# Side-chain swaps in a minibinder for a Clostridium PemK/MazF toxin

The target is a PemK/MazF family toxin from a Clostridium type II toxin-antitoxin system: MLIKRGNIVLVNLGKASGSVQAGIRPMVVIQNDIGNTYSPTFIGVPITSKKNKRKLITHKVLEGYEQLVNDSTVIAEQILTVNKTQIVKYICNLKEKDIIDINKKIAISLAL

The starting design is a 64-residue helical minibinder: SDDLLLVMALFKDPEEFVALAIRALREAARDGERSPQIDEFAEYARRFAREHPERYRRALRLAQ

Predicted complex (target, then binder):
């Protein structure tokens, strides 16, 4: 499956095999497109919709996406390497403004 | 729950979500481990089978 940076994909992470996030959930692809083309893995950050969770400065609430429920939030500090075989389906592509915001959240998370 | 709604919304047809739930249940059965998310998916799929038996049969075919 060909994926690009900024795609939202549904992933089955299974049980936590070295990852904090587990289960089936949407993720944002943050790996560069050379890696997306040639690697058997990709790098992503998860999306959650949990109410009553405190939001961190590294979180980005997504708005204006038909395929996403209200309060869909990118958790940009939870950076994961995932096998492409775990991708269940392509969902959509992020708007450019949200990619820019998520880039900033990742940079904060990594002290860049 | 919030996780159920988050994932369900990603599918245009409920049959496609039920197919995912069936595949996830099969995987959990092979691994011998079930999570609260998988249990919730299973409950939804069982209700769907009772209420929409023909659509459930289509979801079984999708899950192959």
């Amino acid at each position: 499956m060909l994926i690009k940076r900024g795609n939202i994909v549904l992933v089955n992470l299974g049980k936590a095999s070295g990852s904090v996030q587990a289960g089936i959930r949407p993720m944002v692809v943050i790996q560069n497109d050379i890696g997306n083309t040639y690697s058997p893995t990709f790098i992503g950050v998860p999306i959650t919709s949990k109410k009553n969770k405190r939001k961190l400065i590294t979180h980005k609430v997504l708005e204006g996406y038909e395929q996403l429920v209200n309060d869909s939030t990118v958790i940009a500090e939870q950076i994961l390497t995932v096998n492409k075989t775990q991708i269940v389906k392509y969902i959509c592509n992020l708007k450019e403004k949200d990619i820019i915001d998520i880039n900033k959240k990742i940079a904060i998370s990594l002290a860049l | 729950s919030d996780d159920l709604l988050l994932v369900m919304a990603l599918f245009k047809d409920p049959e496609e979500f039920v197919a995912l739930a069936i595949r996830a249940l099969r995987e959990a059965a092979r691994d011998g481990e079930r999570s609260p998310q998988i249990d919730e998916f299973a409950e939804y799929a069982r209700r769907f089978a009772r209420e929409h038996p023909e659509r459930y049969r289509r979801a079984l075919r999708l899950a192959q």

The site spans strands and loops of the target. The strands offer nonpolar side chains, including Leu10, Ile24, Pro26, Ile47, Val88 and Ile91, while Arg25, Thr48, Ser49 and Lys50 supply positive charge and hydrogen-bonding groups.

All structures and outcomes here come from computation, and none from measurement. Each step makes one or more swaps in the current lead, the best design up to that point.

## Leucine 20 to phenylalanine

What does an aromatic ring do at position 20, in the binder's second helix?

Predicted affinity is about the same. Phe20 rests against target Ile24 and Val88 just as leucine does, which suggests that either nonpolar side chain serves. Elsewhere, binder Glu33 loses its salt bridge to target Lys15. The starting design remains the current lead.

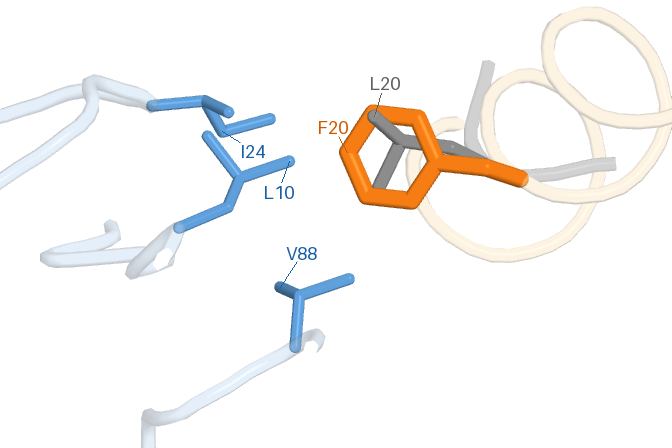
Leucine 20 to phenylalanine, with the old side chain in gray, the new one in orange and target Leu10, Ile24 and Val88 in blue. The close-ups each come from a single predicted structure, whose polar contacts are dashed; a bond that most other predictions lack is treated as absent in the text.

## Leucine 6 to histidine

How does the design fare with histidine at position 6, in the first helix?

The swap is predicted to weaken binding and is dropped. Leu6 nestles against target Pro26, Ile47, Thr48 and Ser49. A polar ring may suit this partly nonpolar spot less well, but the variant cannot be placed reliably, so its contacts are unknown.

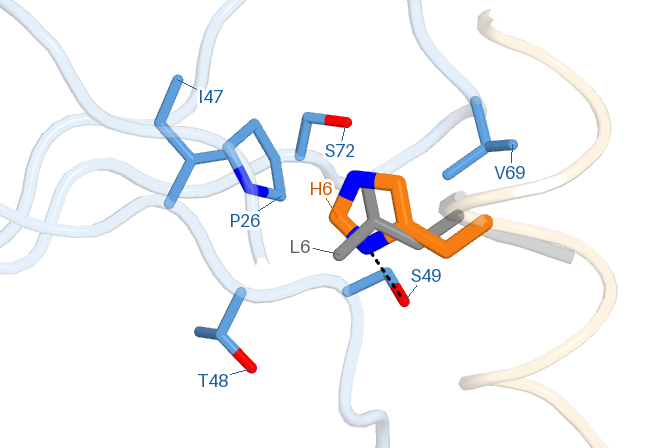
Leucine 6 to histidine, beside target Pro26, Ile47, Thr48 and Ser49.

## Leucine 10 to alanine

What follows when Leu10, in the binder's first helix, becomes alanine?

This is predicted to improve binding, and the variant becomes the current lead. Ala10 gives up leucine's contacts with target Leu10 and Pro26, but still touches Ile91 and keeps its backbone hydrogen bond to Lys89. Binder Ala9 now meets target Leu68, so the smaller side chain may let the helix settle closer.

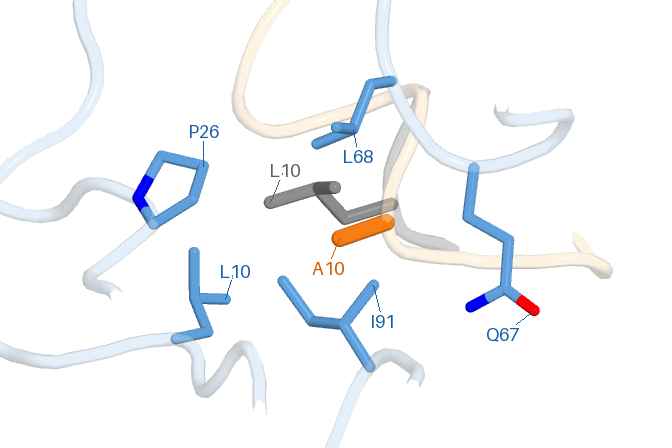
Leucine 10 to alanine, among target Leu10, Pro26, Leu68 and Ile91.

## Aspartate 3 to glutamate

Does it matter if the acid at position 3, in the first helix, grows by one carbon?

Yes, predicted affinity is higher, and Glu3 is carried forward. In the current lead, Asp3 forms salt bridges with target Arg25 and Lys50. Glu3 keeps the bridge to Arg25, lies against Lys50, and adds hydrogen bonds to Thr48, Ser49 and the backbone of Ser49 and Lys50. The extra reach probably brings its carboxylate within range of this loop.

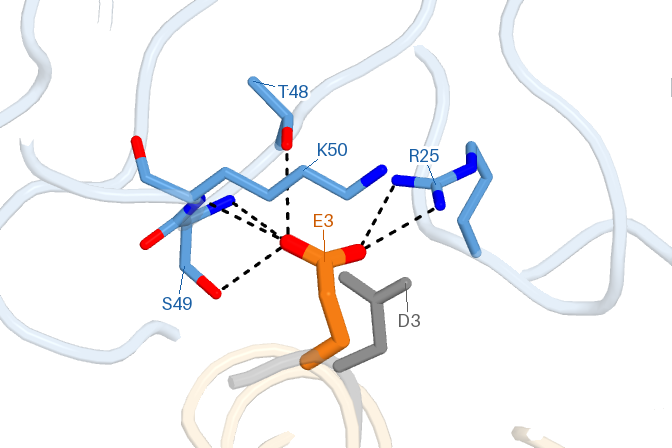
Aspartate 3 to glutamate, with target Arg25, Thr48, Ser49 and Lys50.

## Leucine 5 to alanine, leucine 20 to phenylalanine and alanine 24 to isoleucine

What comes of shrinking one side chain in the first helix while enlarging two in the second?

The combination is predicted to strengthen binding, and all three swaps enter the current lead. Position 5 only grazes target Val69 before and after, and position 20 keeps target Ile24 and Val88. Binder Ile24 presses on target Ile24, which alanine hardly reaches, and binder Phe41 joins it there. A fuller nonpolar cluster may outweigh the lost hydrogen bond from binder Glu27 to target Asn12, though no single swap can be credited.

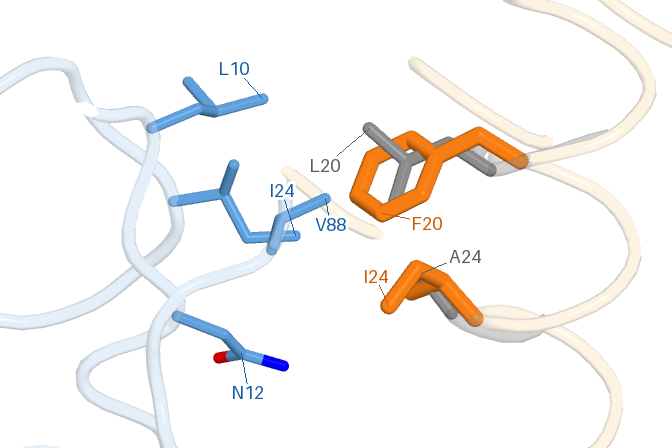
Leucine 20 to phenylalanine and alanine 24 to isoleucine, near target Leu10, Asn12, Ile24 and Val88.

## Aspartate 39 to arginine

What is the effect of reversing the charge at position 39, in the third helix?

The variant scores about level with the current lead and is not kept. Neither side chain has a lasting contact with the target, which probably explains the indifference. Binder Glu33 also slips away from target Lys15.

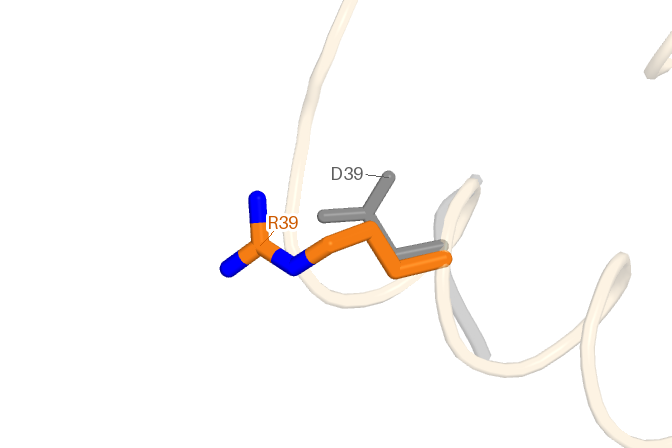
Aspartate 39 to arginine, with no target residue near enough to be drawn.

## Aspartate 2 to glutamate, leucine 6 to lysine and glutamate 33 to proline

How does the binder respond to a longer acid and a lysine in its first helix, plus a proline in a loop?

Predicted affinity is far lower, so the current lead stands. In that lead, Asp2 touches target Ser49, hydrogen-bonds to it through its own backbone and pairs with Lys51. Binder Leu6 now also reaches target Val69, and binder Glu33 leans on target Lys15. The variant yields no trustworthy arrangement to compare. A charge in place of Leu6 is a plausible cause, but this step does not isolate it.

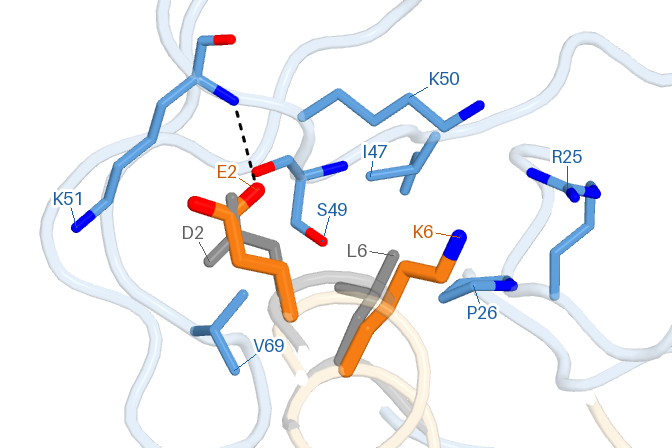
Leucine 6 to lysine and aspartate 2 to glutamate, near target Arg25, Pro26, Ser49 and Lys51.

## Leucine 6 to arginine, alanine 9 to arginine and alanine 10 to glycine

What happens when the first helix takes two arginines and a glycine?

These swaps are predicted to impair binding severely, and none is kept. The original residues cover a largely nonpolar stretch that includes target Pro26, Ile47, Leu68 and Ile91. How the variant would sit is uncertain. Bulky charges may fit that surface poorly, and glycine may loosen the helix.

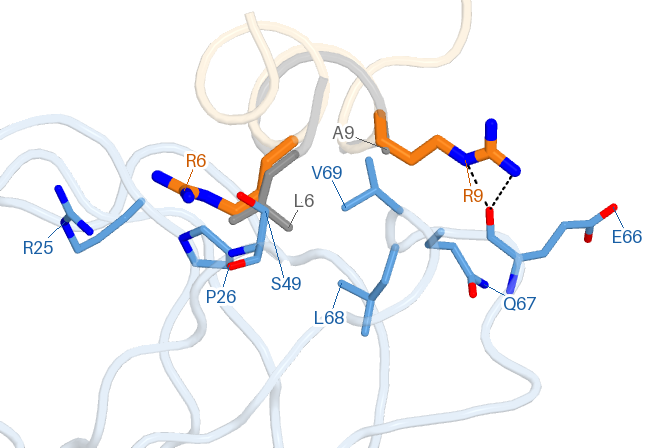
Leucine 6 to arginine and alanine 9 to arginine, near target Arg25, Pro26, Leu68 and Val69.

## Glutamate 3 to asparagine, leucine 6 to lysine and glutamate 33 to lysine

Where does a design rank after losing two acids and gaining two lysines?

It scores far below the current lead and is set aside. Asn3 holds none of glutamate's polar contacts, and Lys33 leaves target Lys15. Lys6 keeps only target Pro26 of leucine's partners and lies against target Arg25, where like charges probably repel. Binder Asp2 also loses its backbone hydrogen bond to target Ser49. Any of these changes could contribute.

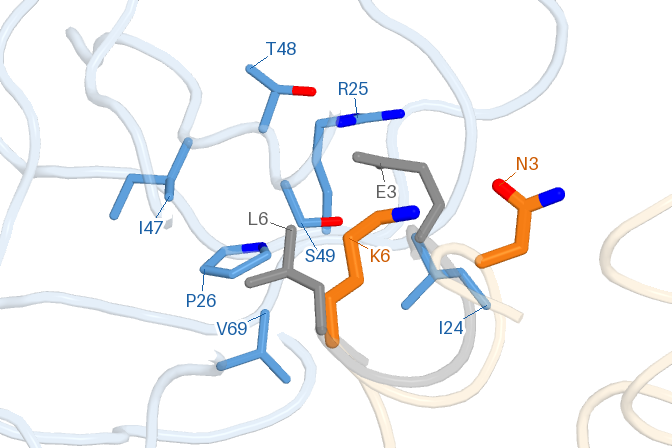
Leucine 6 to lysine and glutamate 3 to asparagine, with target Arg25, Pro26, Thr48 and Ser49.

## Alanine 10 to asparagine

What does a polar amide do at binder position 10?

It is predicted to diminish binding sharply, so alanine stays. Asn10 keeps alanine's contacts, touches target Leu10 and hydrogen-bonds to the backbone of target Gln67, while binder Val7 loses target Leu10. The added contacts do not account for the drop. Perhaps burying an amide among nonpolar groups costs more than the new bond repays.

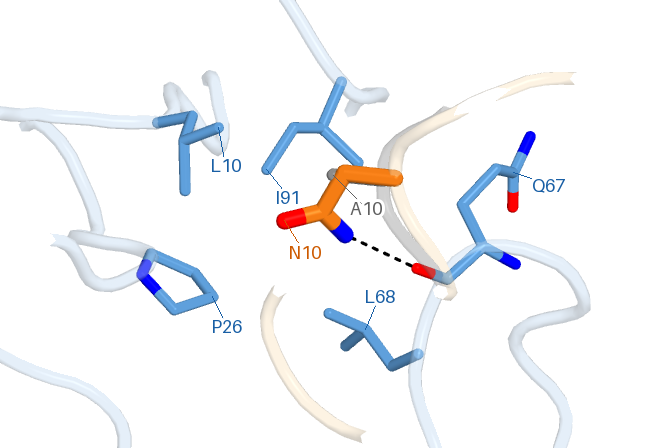
Alanine 10 to asparagine, among target Leu10, Pro26, Gln67 and Ile91.

## Glutamate 33 to lysine

How does this charge reversal in the binder's loop fare on its own?

Predicted binding is essentially unchanged, and the current lead keeps glutamate. Glu33 rests on target Lys15, whereas Lys33 only brushes it. That contact seems to count for little, which points to positions 3 and 6 in the earlier triple swap containing Lys33.

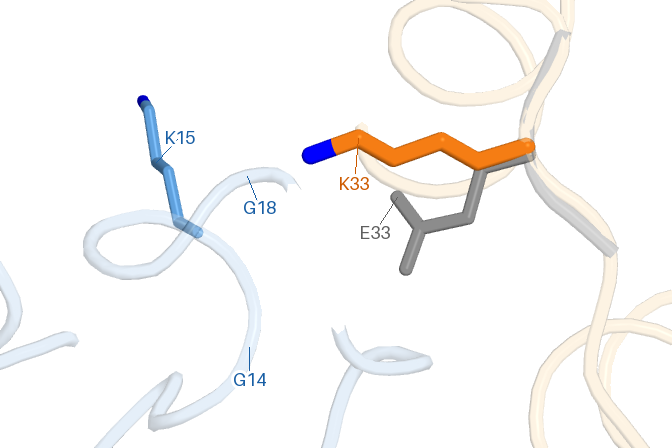
Glutamate 33 to lysine, near target Gly14, Lys15 and Gly18.

## Glutamate 3 to threonine, alanine 10 to leucine and phenylalanine 20 to tryptophan

What if leucine returns to position 10, alongside threonine at 3 and a larger ring at 20?

The set is predicted to weaken binding greatly and is discarded. No dependable structure shows what becomes of the contacts with target Arg25, Ile91 or Val88. Earlier steps favor glutamate at 3 and alanine at 10, so losing both may matter, while tryptophan's share is unknown.

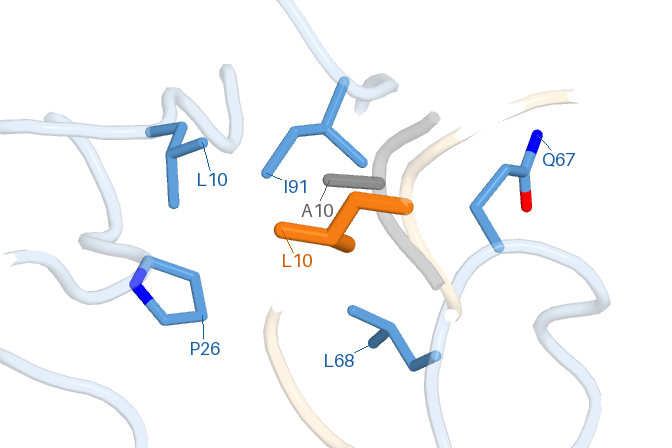
Alanine 10 to leucine, among target Leu10, Pro26, Leu68 and Ile91.

## Glutamate 3 to glycine, glutamate 33 to aspartate and phenylalanine 41 to tryptophan

How do glycine in the first helix, a shorter acid in the loop and tryptophan in the third helix add up?

Together they score below the current lead, which stays in place. Gly3 merely skims target Ser49, and binder Leu6 loses target Val69. Asp33 adds a salt bridge to target Lys15, and Trp41 meets target Ile24 as phenylalanine does. The missing Glu3 network is the likeliest cause, though it is not tested alone.

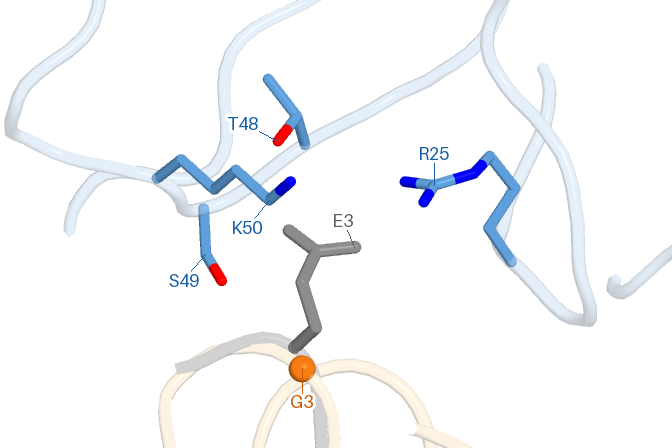
Glutamate 3 to glycine, with target Arg25, Thr48, Ser49 and Lys50.

## Alanine 10 to isoleucine

How does a branched nonpolar side chain compare with alanine at position 10?

Predicted affinity is lower, and the swap is dropped. Ile10 touches target Leu10, Pro26, Lys89 and Ile91 but lacks the backbone hydrogen bond to Lys89. Binder Val7 and Ala9 lose target Leu10 and Leu68 respectively, and binder Asp2 shifts its packing from target Ser49 to Lys50 and bonds to the backbone of Lys51. The added bulk seems to displace the helix.

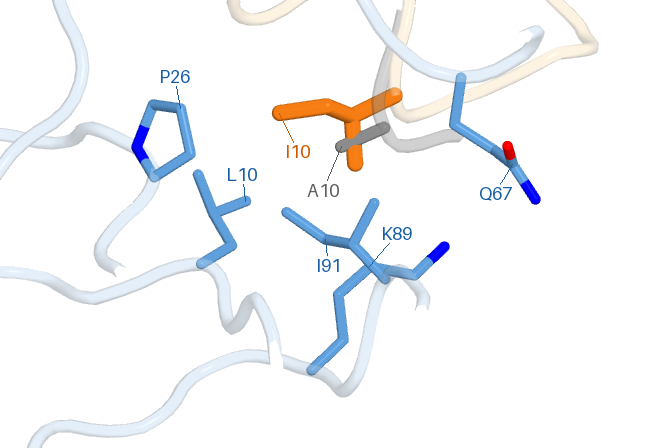
Alanine 10 to isoleucine, among target Leu10, Pro26, Lys89 and Ile91.

## Glutamate 33 to histidine

What does histidine bring to loop position 33?

It makes no clear difference to predicted binding and is not carried forward. His33 lies against target Lys15 much as glutamate does, again suggesting that this position needs no negative charge.

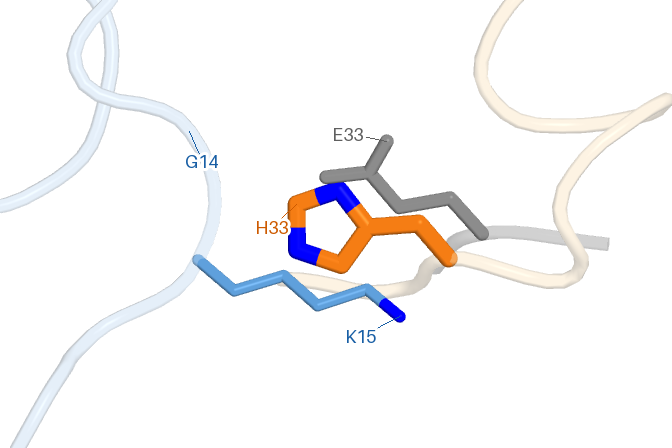
Glutamate 33 to histidine, beside target Gly14 and Lys15.

## Leucine 6 to histidine, glutamate 27 to aspartate and glutamine 37 to isoleucine

What results from one swap in each of the three helices?

This step is predicted to impair binding heavily, leaving the current lead unchanged. His6 keeps target Pro26, Thr48 and Val69 and bonds to the backbone of Ser49, but loses Ile47. Ile37 gives up glutamine's packing and hydrogen bond at target Ile24, and position 27 has no stable contact either way.

Binder Glu3 also loses its links to target Arg25 and Thr48, and binder Asp2 its backbone bond to Ser49. New polar links, from binder Glu3, Ala10 and Lys12 to target Ile24, Gln67 and Glu66 respectively, apparently do not compensate. His6 is a suspect given its earlier result, but Ile37 may share the blame.

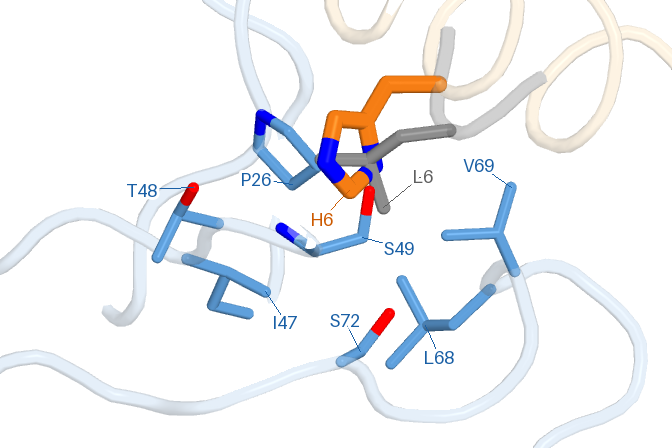
Leucine 6 to histidine, with target Pro26, Ile47, Thr48, Ser49 and Val69.

## The final design

The best design overall scores far above the start: SDELALVMAAFKDPEEFVAFAIRILREAARDGERSPQIDEFAEYARRFAREHPERYRRALRLAQ

It carries aspartate 3 to glutamate, leucine 5 to alanine, leucine 10 to alanine, leucine 20 to phenylalanine and alanine 24 to isoleucine, and its interface is predicted with confidence.

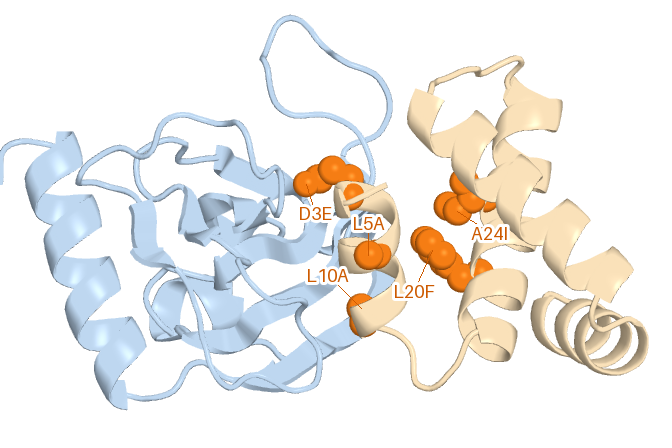
The whole final complex, with the target in pale blue, the binder in pale orange and the side chains that differ from the start as orange spheres.

## What this target wants from a binder

The predictions favor three features in the binder's first helix. Position 3 does best with glutamate, long enough to pair with target Arg25 while hydrogen-bonding to Thr48 and Ser49. Position 6 favors nonpolar leucine against target Pro26, Ile47 and Val69. Position 10 favors a small alanine beside target Ile91, with its backbone bonded to Lys89.

Around target Ile24, the favored design gathers binder Val7, Phe20, Ile24 and Phe41, with Gln37 bonding to the target backbone, although their separate contributions are unresolved. Binder positions 33 and 39 appear tolerant, even of reversed charge.

The predictions argue against histidine or a positive charge at position 6, larger side chains at position 10 and, on the evidence of combined swaps, removing the acid at position 3. They favor a side chain that preserves its neighbors' contacts over one that simply touches more of the target.